Substitutions in a minibinder against a thermostable hemolysin

The target is a thermostable hemolysin from Alteromonadaceae, or possibly one domain of it.

Target sequence: MLSTIQPVSEQLSRLRVPRKGSTVVPAASLPTLQVVNQQSTKRKTIENHIAKGFNQAYQADITEFMPVLVALGGNNIEAALGIRTGNEKMFVETYFPDSLEQALSDNGIHCPRHRLAEIGNLYSKSSRYTMPLLLLTAMGLFQQHISVLVFTATTRLQRMMEHGGLALHYLTDADETRLGEPKQNWGTYYQTGPKVVAAKVADIIQLTLDNPKLRTGYEQFAPLAPAFSAQLGAQL

Starting 69-residue binder: MRRFGGKKLTPEQIDEIGKTVEKRLPKLSLKAIIDLIDELSDNPDSPAAARIAEYLFKFLLRRFEERER

The two are predicted to dock like this:
Amino acid sequence: MLSTIQPVSEQLSRLRVPRKGSTVVPAASLPTLQVVNQQSTKRKTIENHIAKGFNQAYQADITEFMPVLVALGGNNIEAALGIRTGNEKMFVETYFPDSLEQALSDNGIHCPRHRLAEIGNLYSKSSRYTMPLLLLTAMGLFQQHISVLVFTATTRLQRMMEHGGLALHYLTDADETRLGEPKQNWGTYYQTGPKVVAAKVADIIQLTLDNPKLRTGYEQFAPLAPAFSAQLGAQL
Amino acid sequence: MRRFGGKKLTPEQIDEIGKTVEKRLPKLSLKAIIDLIDELSDNPDSPAAARIAEYLFKFLLRRFEERER
Repeated sequence: MLSTIQPVSEQLSRLRVPRKGSTVVPAASLPTLQVVNQQSTKRKTIENHIAKGFNQAYQADITEFMPVLVALGGNNIEAALGIRTGNEKMFVETYFPDSLEQALSDNGIHCPRHRLAEIGNLYSKSSRYTMPLLLLTAMGLFQQHISVLVFTATTRLQRMMEHGGLALHYLTDADETRLGEPKQNWGTYYQTGPKVVAAKVADIIQLTLDNPKLRTGYEQFAPLAPAFSAQLGAQL
Repeated sequence: MRRFGGKKLTPEQIDEIGKTVEKRLPKLSLKAIIDLIDELSDNPDSPAAARIAEYLFKFLLRRFEERER
């Protein structure tokens, strides 16, 4: 019985009933989604977008980026972020006086490293694309068996997520003095009061289903999700 | 204080989840479906766990669409 169930994407392609006062955005009008590794010819463009954004926001000159980069927008990038799994040492681990695993355990989070992902290098030209990119990323990571996201969040980002209903688990302060000799100039970034936090991917998905604004925002970009999940799976 | 790192499901537990899904999927809450996918995902060596998780994920995506009814 289960083997006869058609894939969701195939069902959607068969239900093309546009027009009729619809506000459905055709797939061709959506921004291009890119997932790149360090060898991609498109990687430098995404790195430059992120670097320019951090420079404008913080007078920072960042030169180190996550091994996997994700971007919305082809030649004109609107939003981007970086991903690293816990199969390698993550940048945020530098901030911990003990260990990331201990901090997660202290918060009741029991997650093997291969199911952790670090999110970083987040920059969007417009706040319009930030939440859709994060929701697409969470859904794609969930399909790739990631359970917990770990990231550094400014006070503003923390407030935004918590006001949206997402439980954030404080792990440690993002203390600049733990970086040792910096390889990058972070400008004023640490004045934003950044903290290392965790979020359960399951909680993000549940919130998206339960919150009409988040669900509508995700649904607008949902045509990108199959290609995103496939590209993410190839890179992680 | 016992649940550090979680344990992999046994083949018997995976089979029991599969039976539950076959019999009771329409009655499961969205949270239960999400939690099952998450738990099954911690079993990379089990083709059965992967198949059940994929089926549940497809059902979850369909529930996104149906909530607009």

All structures here were modeled, so every effect on binding is a prediction and none is a measurement.

The first mutant made from the starting template carried S41T. Binder S41, in helix 2, hydrogen-bonded to target H145 and rested against it. In the S41T variant, predicted recognition of the target was poorer. No reliable binding mode emerged, so the new contacts were unknown. Threonine keeps the hydroxyl, which suggests that its extra methyl was the problem, either crowding the site or suiting the helix less well.

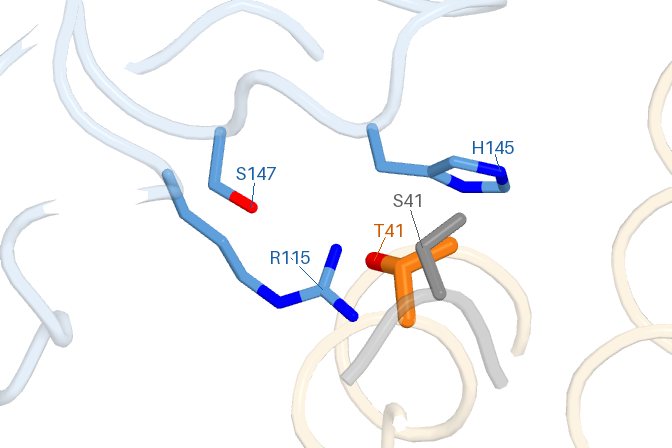
S41T near target R115, H145 and S147, with the old side chain in gray, the new one in orange and target residues in blue. The close-ups each come from a single predicted structure, whose polar contacts are dashed; the text follows the consensus of the predictions, so the two can differ.

The next mutant combined D38N and R67Q. Binder D38, in helix 2, made a salt bridge and a backbone hydrogen bond with target R115, hydrogen-bonded to S147 and lay against F142. Binder R67, in the C-terminal tail, paired with target D210 but also sat near the positive R215. With both in place, the binder was predicted to underperform the template. Its placement was uncertain. Each neutral amide removed a charge needed for a salt bridge, and either loss could have mattered.

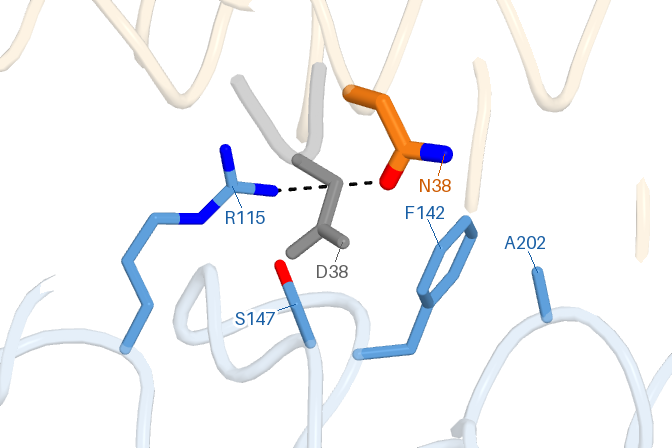
D38N with target R115, F142, S147 and A202.

I34G and F57S were tested together. Binder I34, in helix 2, sat against target F142, A202, I205 and Q206, while F57, in helix 3, covered target M139, F142 and Q143. In this variant, the modeled interaction was greatly weakened, and no dependable complex was found. Both substitutions probably stripped nonpolar surface from around F142, and glycine may also have loosened the helix.

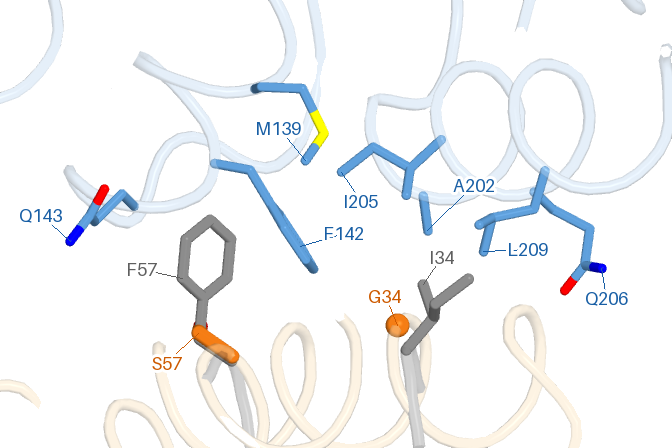
I34G and F57S, overlaid on the template's pose, with target M139, F142, Q143, A202, I205, Q206 and L209.

Another mutant paired K31N with E65L. Binder K31, in helix 2, made a backbone hydrogen bond to target Q206, and E65, in helix 3, had no consistent target contact. Upon these substitutions, the complex was predicted to form less readily. The model did not settle on a position. A backbone bond needs no particular side chain, so the old contacts did not explain the result.

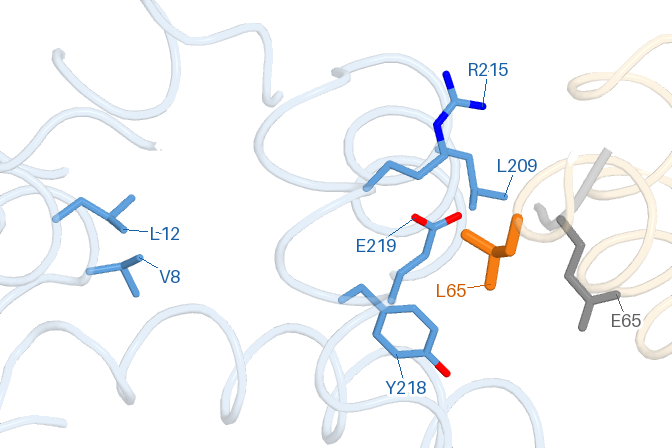
E65L with target V8, L12, L209, R215, Y218 and E219.

S41N came with L60W. Binder S41 was the hydrogen-bond partner of target H145, and L60, in helix 3, leaned on target L209. In this variant, predicted recognition was poorer, with no trustworthy pose to inspect. Both replacements were larger and may have fitted badly, though their effects could not be separated.

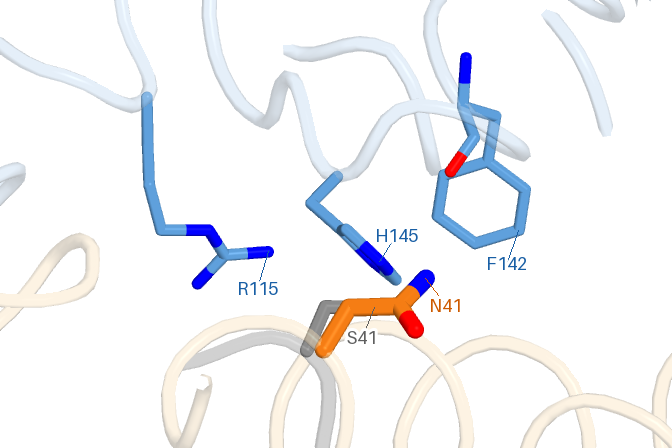
S41N, overlaid on the template's pose, with target R115, F142 and H145.

D38Q was combined with E68Y. Binder D38 engaged target R115, F142 and S147, while E68, in the tail, lay near the similarly negative target E219. With the pair in place, the binder was expected to underperform the template. Its contacts could not be assigned. Tyrosine removed a possible repulsion, but any benefit may have been outweighed by losing the carboxylate facing R115.

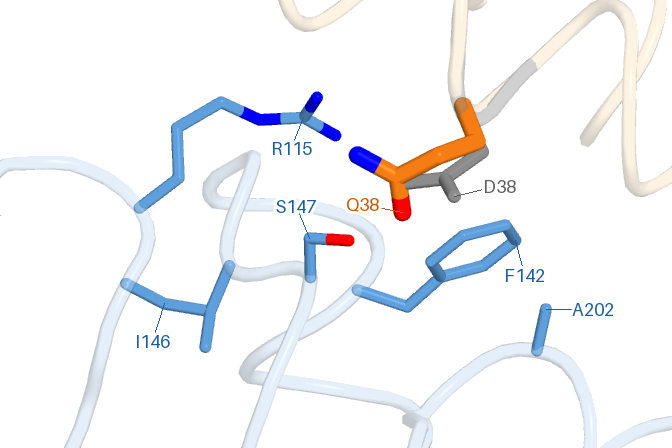
D38Q, overlaid on the template's pose, with target R115, F142, I146, S147 and A202.

D38Y and R67V replaced the binder residues that formed salt bridges with target R115 and D210, respectively. In this variant, the computed interaction was weakened, and the binding mode was unresolved. Neither new residue could form an ion pair, and a bulky ring plausibly fitted poorly where aspartate had been.

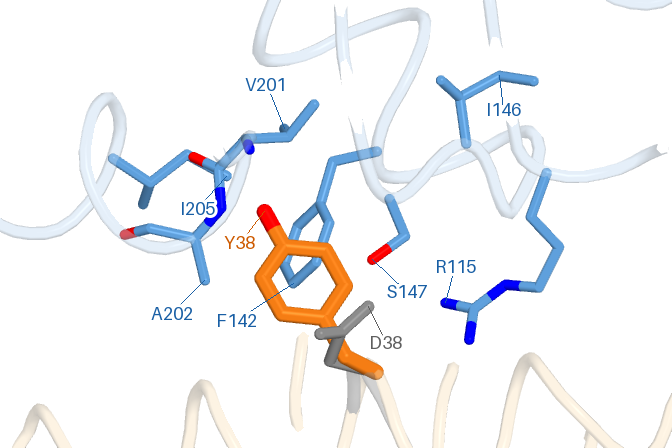
D38Y, overlaid on the template's pose, with target R115, F142, I146, S147, V201, A202 and I205.

L60E changed only the binder leucine that touched target L209. Upon this substitution, the complex was predicted to form far less readily. No convincing arrangement was found. Burying a carboxylate against nonpolar surface costs it its water without supplying a partner, which likely explained the large drop, although the binder's own fold could also have suffered.

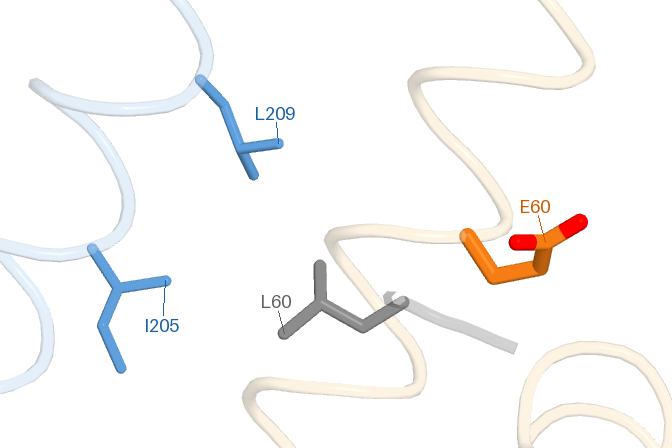
L60E, overlaid on the template's pose, with target I205 and L209.

I37S was tested with F57D. Binder I37, in helix 2, touched target F142, as did F57, which also reached M139 and Q143. In this variant, predicted recognition was much poorer, and the binder could not be placed reliably. As with I34G and F57S, two hydrophobic neighbors of F142 were lost at once, suggesting that this patch needed nonpolar cover.

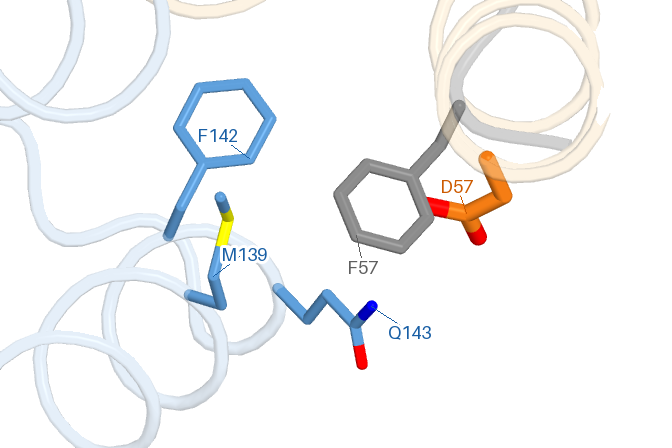
F57D with target M139, F142 and Q143.

The next mutant carried I34L and E68R. Binder I34 contacted target F142, A202, I205 and Q206, and E68 sat near the like-charged target E219. With both in place, the binder was predicted to outperform the template. L34 kept the same neighbors, while R68 lay against E219 and formed a salt bridge with it. The pose shifted, bringing binder L30 against target Q206. Turning repulsion into attraction may have helped, as may leucine's different shape and stronger helix preference, but neither was tested alone. This mutant became the template.

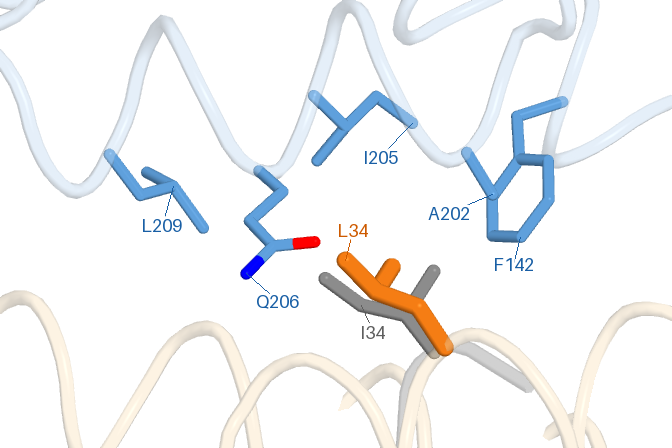
I34L with target F142, A202, I205, Q206 and L209.

D38E then lengthened the binder side chain that engaged target R115, F142 and S147. In the D38E variant, the modeled interaction was weakened, with no clear pose. Because the charge was retained, the site apparently depended on aspartate's short reach as well. That also fitted the earlier mutants with asparagine, glutamine and tyrosine here.

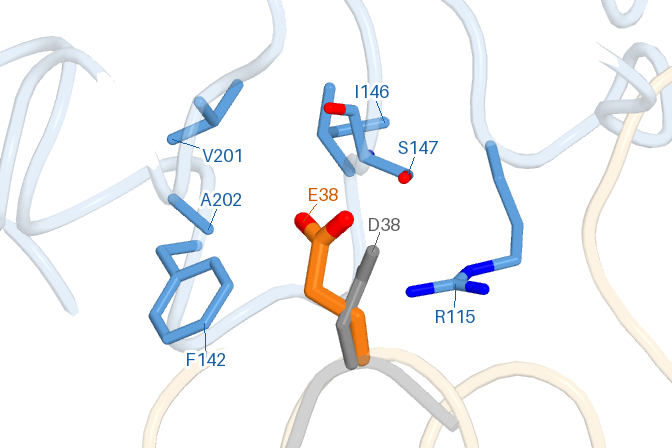
D38E, overlaid on the template's pose, with target R115, F142, I146, S147, V201 and A202.

F57Y was paired with R68F. Binder F57 covered target M139, F142 and Q143, and R68 was salt-bridged to target E219. Upon these substitutions, the complex was expected to form less readily. The binder adopted a different pose, with Y57 on F142 and H145 and F68 against R215, Y218 and E219. The new aromatic contacts apparently did not make up for what was lost, whether that was the fit against M139 and Q143 or the ion pair.

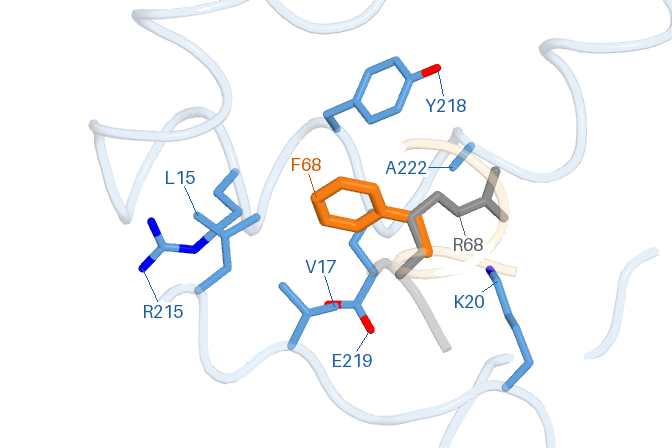
R68F, with the old binder overlaid on the new pose, near target L15, V17, K20, R215, Y218, E219 and A222.

L30V shortened a binder residue in helix 2 that touched target Q206 and L209. In the L30V variant, predicted recognition was poorer. V30 kept Q206 but no longer reached L209. Binder F64 gained contact with target T208, and R67 hydrogen-bonded to the backbone of L209, yet these apparently did not compensate for leucine's lost reach.

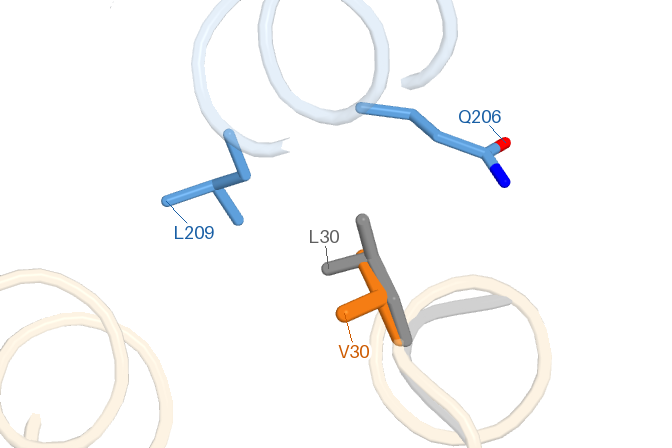
L30V, with the old binder overlaid on the new pose, near target Q206 and L209.

K31R replaced a binder lysine that by now only grazed target Q206. With K31R in place, the binder was predicted to outperform the template. R31 formed a salt bridge with target D203, and both hydrogen-bonded to Q206 and lay along it. The long side chain and broad guanidinium group probably let it serve both partners. Elsewhere, binder F4 met target P112, and the salt bridge from R68 to E219 disappeared. K31R was carried into the template.

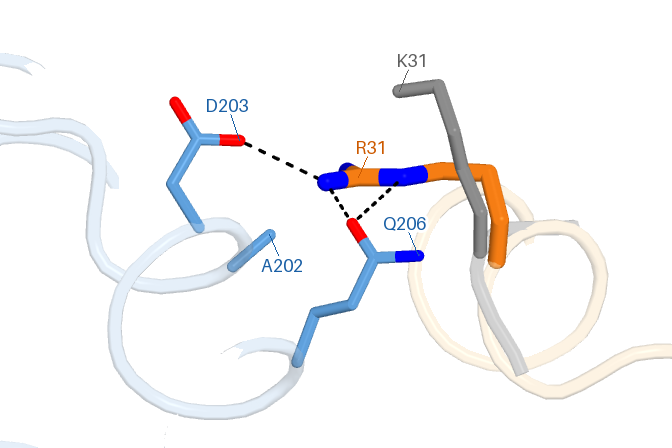
K31R with target A202, D203 and Q206.

R67A trimmed a binder arginine that, in this template, sat near the positive target R215 without its earlier salt bridge. In the R67A variant, the computed interaction was essentially preserved. The pose shifted and A67 touched R215. The arginine seemed to contribute little at this stage, and the template was left unchanged.

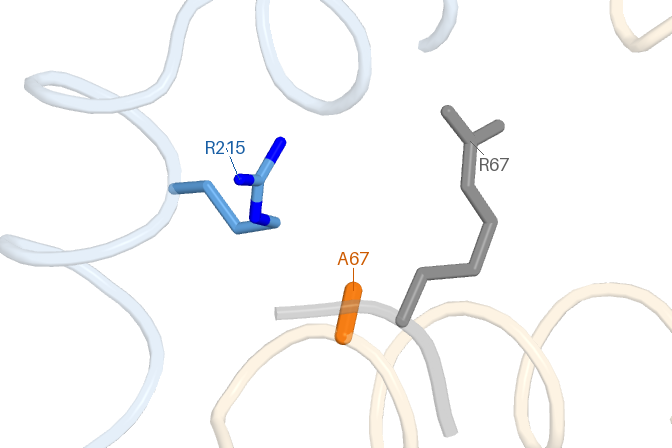
R67A with target R215.

P11D and A53F altered binder positions in helices 1 and 3, neither of which had a persistent target contact. Upon these substitutions, the complex was predicted to form more readily. D11 still made no lasting contact, but F53 lay against target Q143 and H145. As the pose shifted, binder L61 reached target M139, and F64 gained I205 while losing R215. The ring probably extended the interface, though an indirect effect of P11D could not be excluded. Both entered the template.

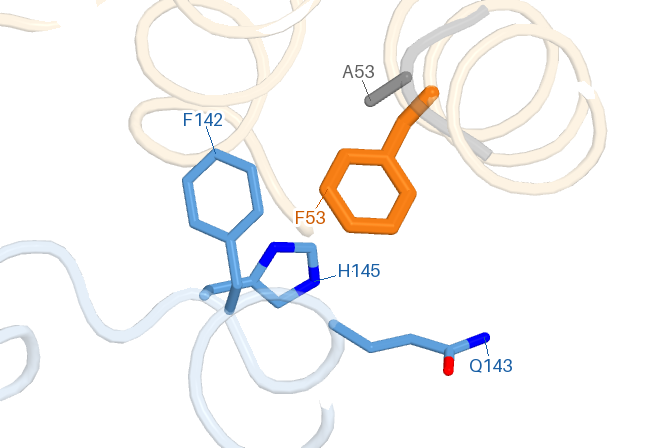
A53F with target F142, Q143 and H145.

S41Q was combined with R67Y. Binder S41 still hydrogen-bonded to target H145, while R67 merely brushed target E219. In this variant, predicted recognition was much poorer. Q41 touched R115 and H145 but lacked the hydrogen bond, Y67 lay on L209 and R215, and binder L61 lost M139. The threonine and asparagine mutants suggested that position 41 disliked extra bulk, but Y67 may have shared the blame.

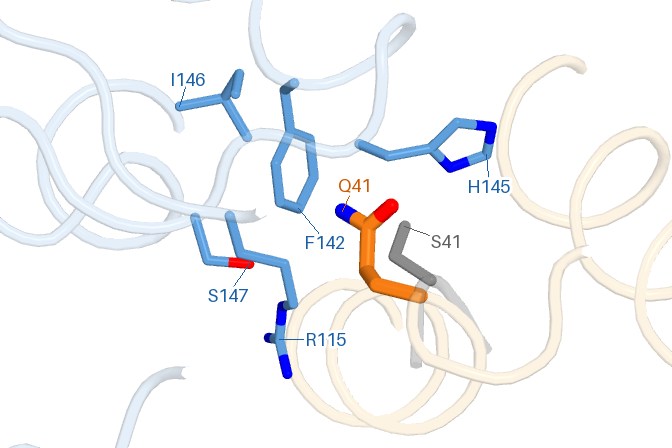
S41Q with target R115, F142, H145, I146 and S147.

G6P was tested with G18A. Binder G6, in the N-terminal loop, made a backbone-to-backbone hydrogen bond with target H110, and G18, in helix 1, had no regular target contact. With both in place, the binder was predicted to roughly match the template. P6 lost that bond and only skimmed P112, A18 stayed clear of the target, and binder F4 picked up target S105. The bond was perhaps dispensable, or its loss was offset. Neither substitution was kept.

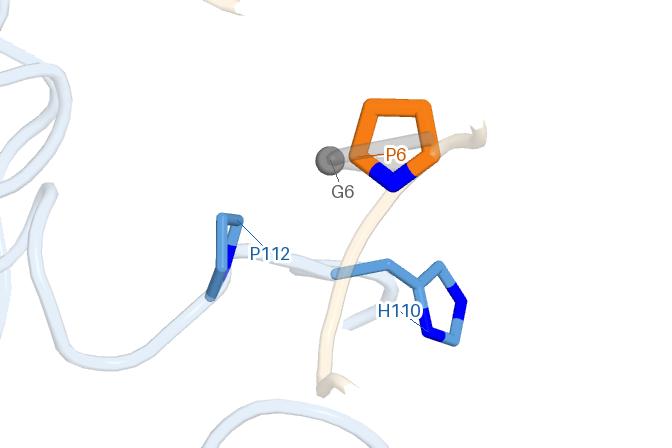
G6P with target H110 and P112.

The best design overall therefore carried P11D, K31R, I34L, A53F and E68R. It was predicted to bind far better than the starting design, and its interface was modeled with confidence.

Final binder: MRRFGGKKLTDEQIDEIGKTVEKRLPKLSLRAILDLIDELSDNPDSPAAARIFEYLFKFLLRRFEERRR

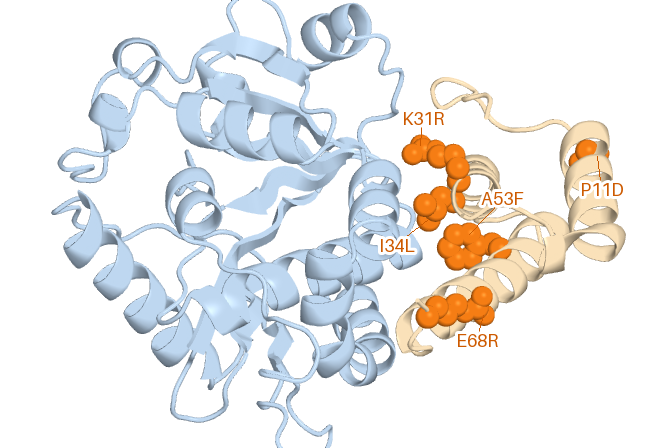
The whole final complex, with the target in pale blue, the binder in pale orange and side chains that differ from the start as orange spheres.

The predictions favored continuous hydrophobic cover over target M139, F142, I205 and L209, supplied by binder L30, L34, I37, F57, L60, L61 and F64. An aromatic ring at binder position 53 appeared to extend that cover to target Q143 and H145. Around it, they favored closely fitted polar residues on the binder: arginine at 31 for target D203 and Q206, aspartate at 38 for R115 and S147, and a small serine at 41 for H145, with D42 also pairing with R115. Binder positions 6 and 67 looked more tolerant, and R68 had no steady contact in the final model, so its value remained uncertain.

The predictions argued against putting a charge at position 60, shortening L30, lengthening or neutralizing D38, and enlarging S41. Mutants that swapped pairs of hydrophobic residues around target F142 for small or polar ones were among those that fared worst.